# Nanobody design against an ASCH domain-containing protein

The target was an ASCH domain-containing protein from Morganella morganii: MKDRIKFSDEMLDAVIDGRKTQTRRLIEPQPSAGTEVSVVNKTFPYKLTDGTIPFADKDGCEKGMLKVISVHIHSIHDISTADAIAEGFDKKSPRHSFMQEWINIYGAHNWIENPWVWVIEFKQIQEG

The starting nanobody, numbered sequentially along its chain, was: EVQLVESGGGLVQAGGSLRLSCVASGITLANSILAWYRQPPGNERDWVATIQPGYTDYADSVKGRFTVSRDNAKNTLYLQMNSLEPEDTATYYCWDSTKKIWGQGTLVTVSS

Computed backbone of the complex, before any changes:
């Protein structure tokens, strides 16, 4: 299990600034059609301790702690404008900016196929 | 060699229509994530529309006026632009997000 959530430099800044409160992560392996949500949820790859997990830069250097508010499963194309803003894309065309970054991280096929993703909702725990 | 070539730009009166084409060579567009961008004079390149199988999306400023489509048999991406406004004046580019390839651009000028 993963003991921290890593972010790119831009997304790390968004988390620290409080602009980013959601992150989507590709479910690996993708569930077969008809698989129950309860079965898929057992594959959640992050180790939470009292609903918290460290967050880090791309190199794994810890920058703080997140309180995980919820985890649910979503197909990637169902992302709303509000969701894309919560992902830290609060510029002009948030959904499009999210798509571009998703393709950069996971490749174009992982947008085209409309895969299932973990949606992790969180807030930064302020030190203390 | 992979190329995207836009055409169909020109001068049009406000309220008019144009259809832009983007013809691909050296690649097949059928399963690509394709987009239109535009660059107004003196400004940055702005996203306009995206299309792939089963998915389309539009910038708010063009929604309802512009329609992106593709013809797989002709390996061509289209942008139908209706109810054109002077603010739509820009160089329009097609973009293949899958192959990370830009076209050369076609100029659209909308006069009042």
């Amino acid at each position: 299990m993963k003991d921290r959530i890593k972010f790119s430099d831009e997304m790390l800044d968004a988390v620290i600034d409080g602009r980013k409160t959601q992150t989507r992560r590709l479910i690996e392996p993708q569930p077969s059609a008809g698989t129950e949500v309860s079965v898929v949820n057992k594959t959640f790859p992050y180790k939470l301790t009292d609903g918290t997990i460290p967050f880090a830069d791309k190199d794994g250097c810890e920058k703080g702690m997140l309180k995980v508010i919820s985890v649910h499963i979503h197909s990637i194309h169902d992302i709303s404008t509000a969701d894309a803003i919560a992902e830290g894309f609060d510029k002009k065309s948030p959904r499009h900016s999210f798509m571009q970054e998703w393709i950069n991280i996971y490749g174009a096929h992982n947008w085209i196929e409309n895969p299932w993703v973990w949606v992790i909702e969180f807030k930064q725990i302020q030190e203390g | 060699e992979v190329q995207l070539v836009e055409s169909g730009g020109g001068l049009v009166q406000a309220g008019g229509s144009l259809r832009l084409s983007c013809v691909a060579s050296g690649i097949t567009l059928a399963n690509s994530i394709l987009a239109w961008y535009r660059q107004p004079p003196g400004n940055e390149r702005d996203w306009v529309a995206t299309i792939q199988p089963g998915y389309t999306d539009y910038a708010d400023s063009v929604k309802g006026r512009f329609t992106v489509s593709r013809d797989n048999a002709k390996n061509t991406l289209y942008l139908q632009m209706n109810s054109l406004e002077p603010e739509d004046t820009a160089t329009y580019y097609c973009w293949d997000s899958t192959k990370k390839i830009w076209g050369q651009g076609t100029l659209v000028t909308v006069s009042s």

Binding was never measured, and every structure and outcome described here was a computational prediction.

## The binding loops and the target helices

The first design carried Y58F in the binder's CDR2, where Y58 only grazed target R95. My read of the prediction was no real difference in affinity, so the starting nanobody remained the parent sequence. F58 grazed R95 too, suggesting that the hydroxyl contributed little.

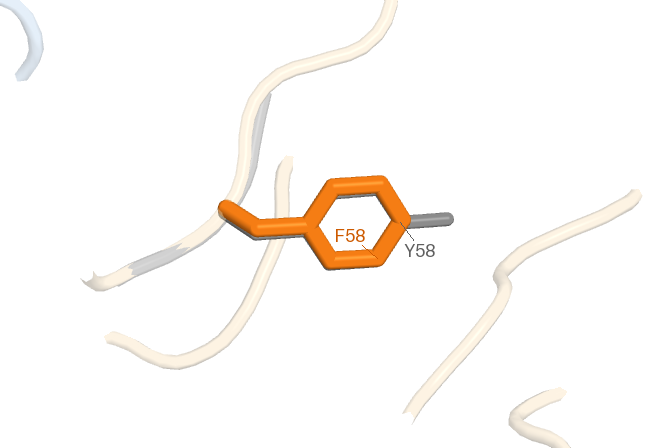
Y58F, with no target residue close enough to draw; close-ups show the old side chain in gray, the new one in orange and target residues in blue. The close-ups each come from a single predicted structure, whose polar contacts are dashed; the discussion ignores those that don't recur across predictions.

K100L replaced a CDR3 lysine that had no persistent contact with the target. The variant was predicted to lose much of its affinity and was dropped. It could not be placed reliably on the target, and the lysine's contacts did not explain why.

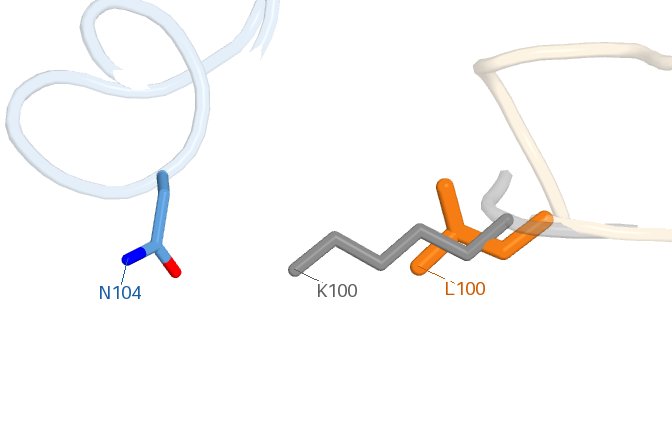
K100L beside target N104.

Y55V changed a CDR2 tyrosine that rested against target H77 and W111. Carrying it, the modelled complex appeared far less stable than that of the parent sequence. No clear binding arrangement emerged, perhaps because valine was too small to span both target rings.

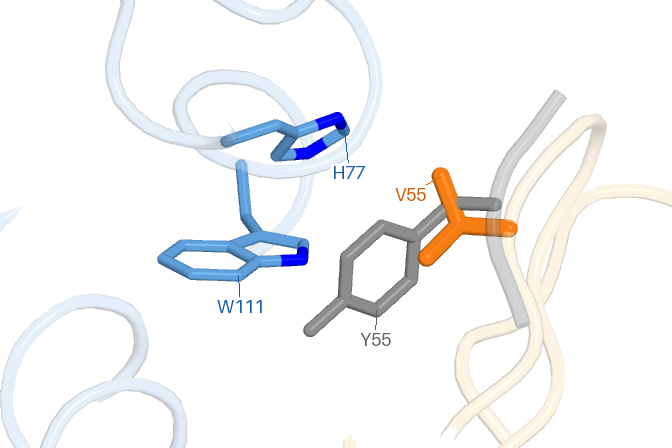
Y55V with target H77 and W111.

Y55T exchanged the same ring-packing tyrosine for threonine. By prediction, this likely made a much looser binder, and its placement was uncertain. Threonine kept a hydroxyl but presumably lacked the reach and flat surface of the aromatic ring.

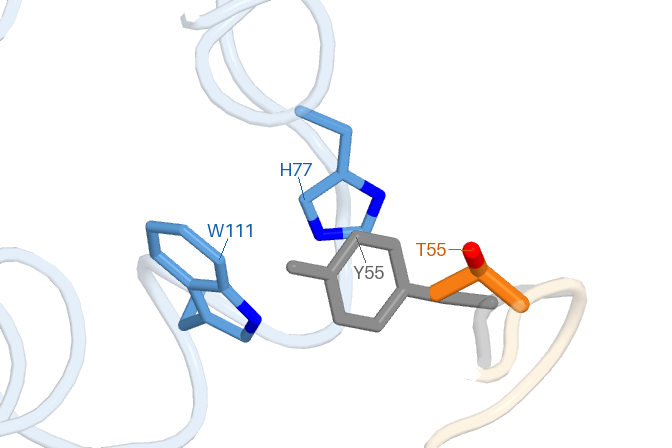
Y55T, laid onto the earlier design's pose, with target H77 and W111.

I33Q altered a CDR1 isoleucine nestled among target M99, I103, A108, W111 and I112. I read the prediction as a probable large loss of affinity. No dependable complex emerged, plausibly because a polar amide was poorly suited to this hydrophobic patch.

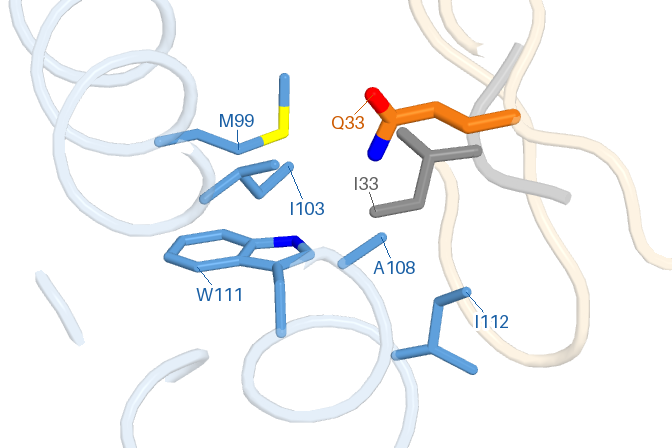
I33Q with target M99, I103, A108, W111 and I112.

Q52K replaced a CDR2 glutamine that lay against target I112 and hydrogen-bonded to its backbone and to W111. The variant was expected to lose a great deal of affinity. Its position on the target was unresolved, and the likely difficulty was a long, charged side chain beside nonpolar residues.

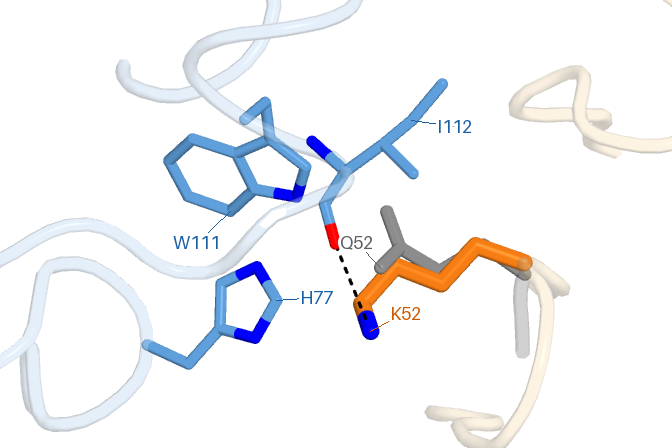
Q52K with target H77, W111 and I112.

Y55N put a small amide in place of the tyrosine lying against target H77 and W111. With it, the computed complex appeared much less stable, and the parent sequence was still the starting one. N55 held no lasting contact, and binder Q52 let go of target I112. Binder S97 and K100 gained hydrogen bonds to target Q100 and N104, respectively, and binder K63 no longer sat near the like charge of target R95. These changes apparently could not make up for the lost packing.

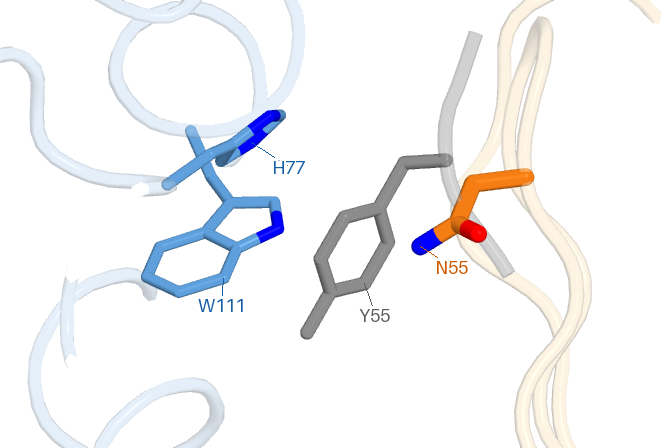
Y55N with target H77 and W111.

## CDR3 and the region around target R95

S97Y changed a CDR3 serine that had no consistent target contact. The mutation likely made a tighter binder, according to the prediction, and this design became the parent sequence. Y97 lay against target M99, Q100 and I103 and hydrogen-bonded to Q100. The larger side chain probably covered helical surface that serine could not reach.

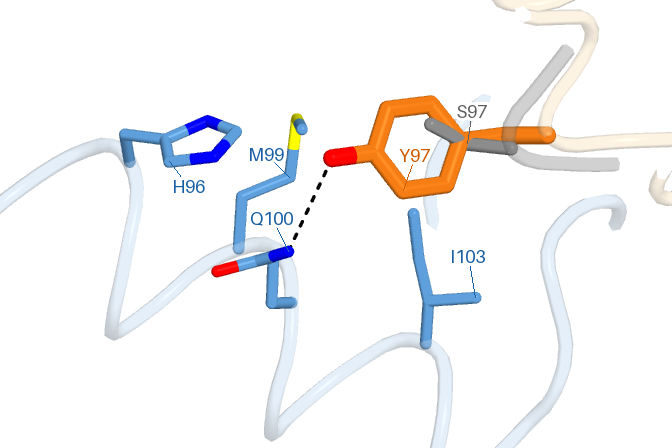
S97Y with target H96, M99, Q100 and I103.

D57S removed the CDR2 aspartate that formed a salt bridge with target R95. My read was a probable steep fall in predicted affinity, and the mutation was discarded. S57 found no steady partner, while binder Y55 left target H77 and W111 and hydrogen-bonded to R95. The salt bridge may therefore also have helped keep the loop in position.

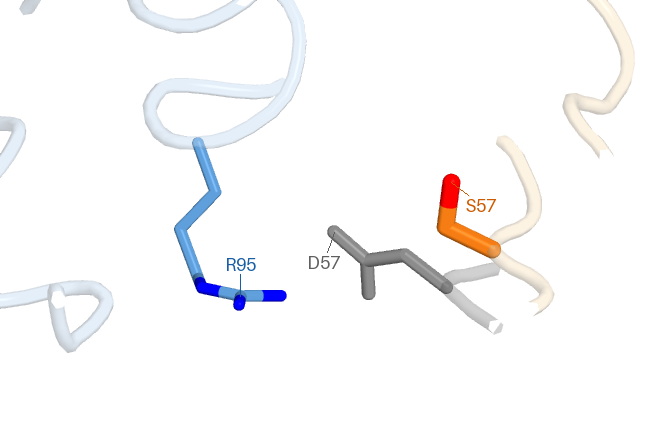
D57S beside target R95.

T98V changed a CDR3 threonine that only brushed target A108 and I112. The variant was predicted to gain affinity, so the parent sequence became S97Y+T98V. V98 brushed the same residues, leaving the gain unexplained by contacts. Trading a hydroxyl for a methyl may have suited the edge of the hydrophobic patch.

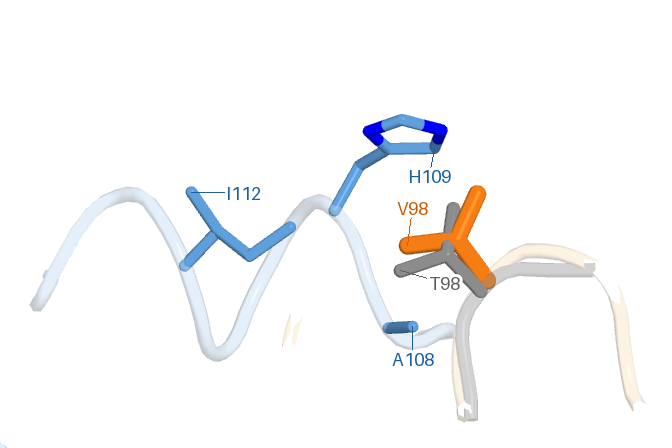
T98V with target A108, H109 and I112.

D57Y put an aromatic ring where the aspartate paired with target R95. Carrying it, the modelled complex appeared far less stable than that of the parent sequence. Y57 leaned on target H96, and binder T50 and Q52 gained hydrogen bonds to target H96 and W111, respectively. However, the salt bridge vanished, binder Y55 left target W111, and hydrogen bonds from binder Y37 to target H96 and from binder Q52 to the target I112 backbone were lost. The ring seemed to disturb its neighbours without replacing the charge pair.

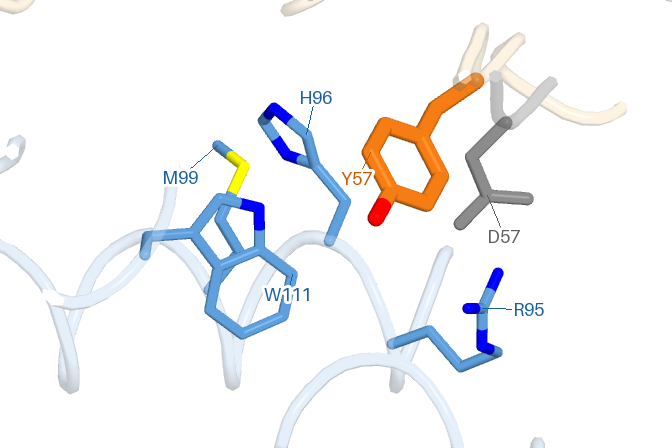
D57Y with target R95, H96, M99 and W111.

## The hydrophobic patch and its polar border

Q52T shortened the CDR2 glutamine that hydrogen-bonded to the backbone of target I112. This likely left the binder neither tighter nor looser in the prediction, and the parent sequence kept Q52. T52 settled against target W111, while binder I33 and D57 gained packing with target M99 and R95, respectively. In the binder's framework, Y37 lost its hydrogen bonds to target H96 and Q100, and D46 lost its salt bridge to target K92. New packing may have balanced the missing polar contacts.

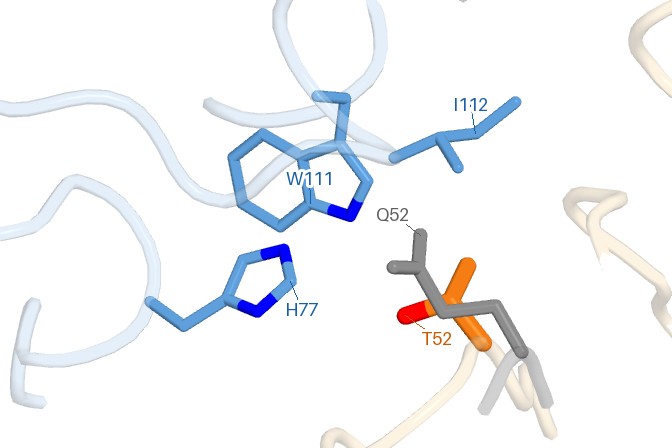
Q52T with target H77, W111 and I112.

Y97L replaced the CDR3 tyrosine covering target M99, Q100 and I103. I read this as a probable loss of computed affinity, and the tyrosine stayed. L97 reached only M99, and binder I33 gained target M99 but lost A108. Hydrophobicity alone seemed insufficient without the breadth of the ring.

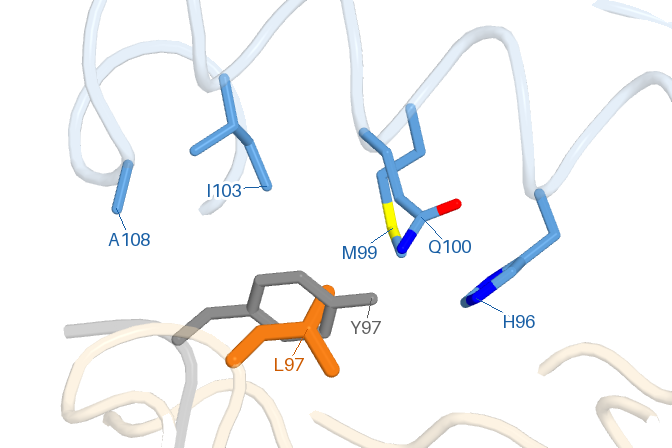
Y97L with target H96, M99, Q100, I103 and A108.

Y55I substituted a branched hydrocarbon for the CDR2 ring contacting target H77 and W111. The variant was predicted to lose affinity and was not kept. I55 retained H77 but not W111, again suggesting that spanning both took the ring. Binder Q52 switched its hydrogen bond from the target I112 backbone to W111, binder I33 traded target A108 for M99, and binder D46 lost its salt bridge to target K92.

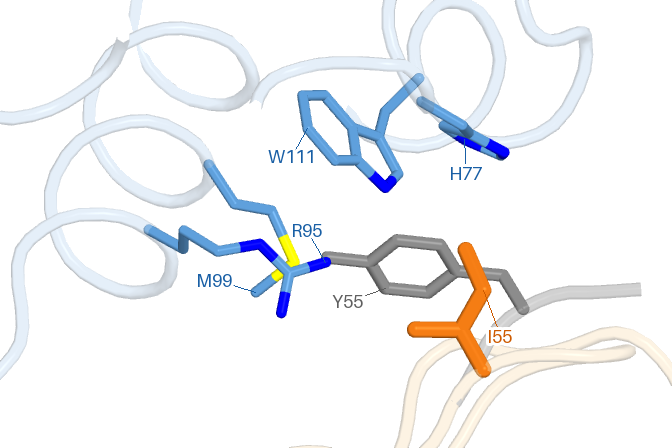
Y55I with target H77, R95, M99 and W111.

D57E lengthened the acidic side chain paired with target R95. With this mutation, the predicted complex appeared much less stable, and aspartate was retained. E57 still formed the salt bridge, so the contacts did not account for the loss. Taken with the serine and tyrosine variants, this suggested that length mattered here as well as charge.

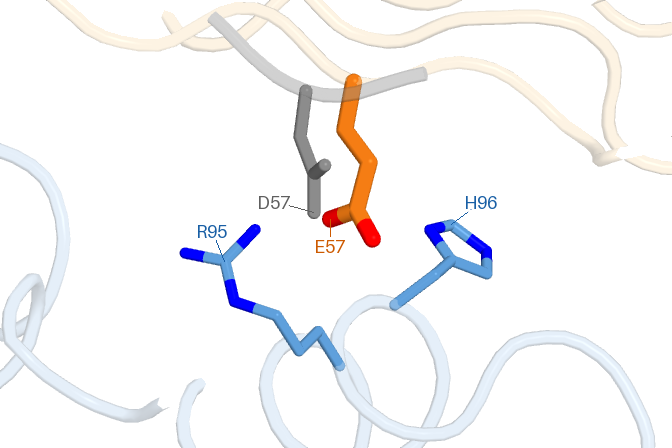
D57E with target R95 and H96.

I33Y enlarged the CDR1 isoleucine, which in this parent sequence touched target A108, W111 and I112. The likely result was a far looser binder by prediction. No trustworthy placement was found, possibly because tyrosine was too bulky for the space that isoleucine filled.

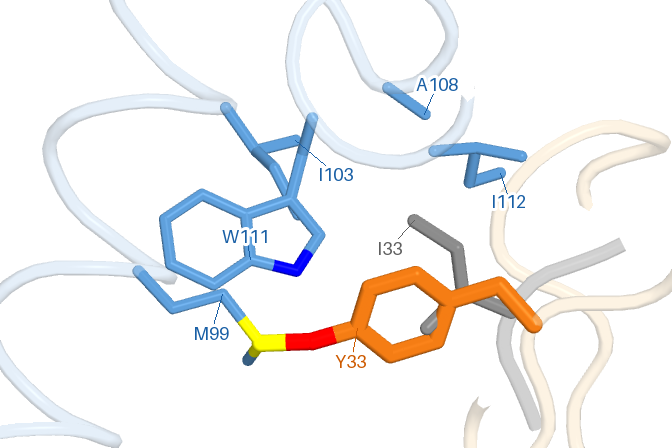
I33Y with target M99, I103, A108, W111 and I112.

Y97S restored the original serine in place of the ring lying on target M99, Q100 and I103, with binder V98 still present. My read was a probable large drop in modelled affinity. S97 again made no sustained contact, although binder I33 picked up target M99. The reversal supported the inference that the tyrosine's packing mattered in its own right.

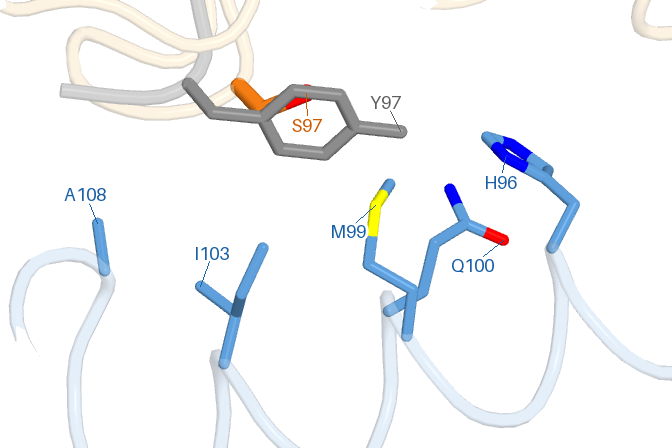
Y97S with target H96, M99, Q100, I103 and A108.

I33T put a smaller, more polar residue where isoleucine met target A108, W111 and I112. The variant was expected to lose much of its affinity and was set aside. T33 kept only I112, while binder Q52 gained a hydrogen bond to target H77. Together with glutamine and tyrosine, threonine pointed to a site sensitive to both size and polarity.

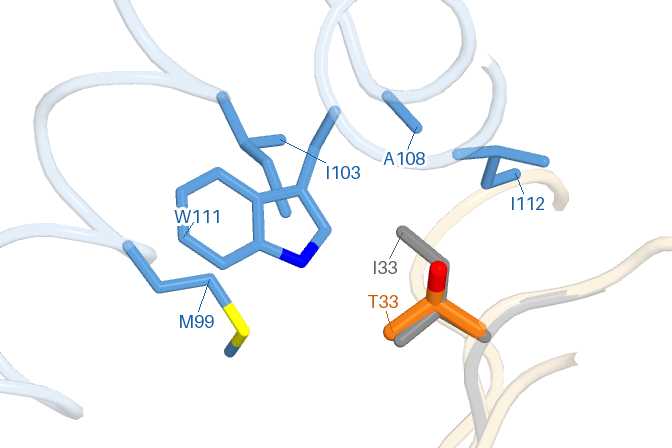
I33T with target M99, I103, A108, W111 and I112.

S32E introduced a charge at a CDR1 serine that lightly touched target I112. Carrying it, the computed complex appeared less stable, and the parent sequence was unchanged. E32 had no regular target partner. The contacts explained little, though a carboxylate near a hydrophobic surface may have been unfavorable.

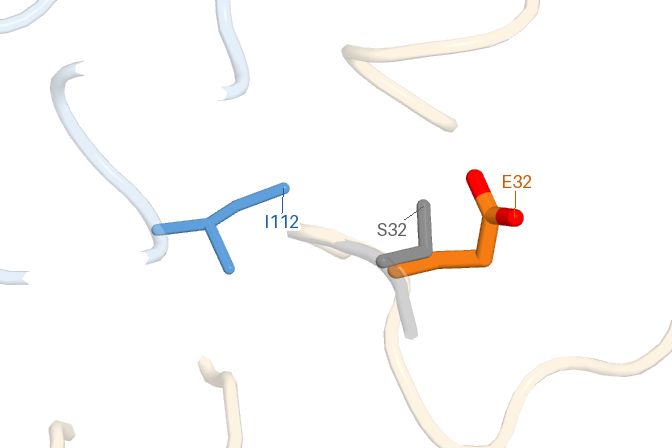
S32E beside target I112.

## The interface as a whole

The best design was S97Y+T98V, which had a confidently modelled interface and was predicted to bind far better than the starting nanobody: EVQLVESGGGLVQAGGSLRLSCVASGITLANSILAWYRQPPGNERDWVATIQPGYTDYADSVKGRFTVSRDNAKNTLYLQMNSLEPEDTATYYCWDYVKKIWGQGTLVTVSS

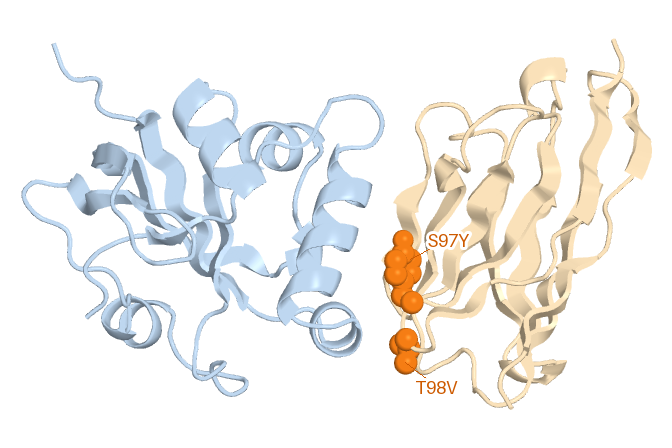
The final complex, with the target in pale blue, the binder in pale orange and the side chains changed by S97Y+T98V as orange spheres.

The predictions favored a binder that covered the target's helical hydrophobic patch with closely fitting side chains. On the binder, this meant isoleucine at 33 against target A108, W111 and I112, tyrosine at 55 across target H77 and W111, and tyrosine at 97 over target M99, Q100 and I103. Valine was preferred to threonine at binder position 98, on the edge of the patch.

Around that core, the predictions favored aspartate at binder position 57 for pairing with target R95, and accepted uncharged glutamine or threonine at 52. The binder's framework also took part, with Y37 hydrogen-bonding to target H96 and Q100, D46 pairing with target K92, and W47 resting on target S93 and H96. These positions were never mutated, nor was binder T50 against target M99, so their preferences remained untested.

The binder mutations to avoid, on these predictions, were smaller nonaromatic residues at 55 or 97, polar or bulky ones at 33, lysine at 52, glutamate at 32, leucine at 100, and every replacement tried for D57, even one that kept its charge.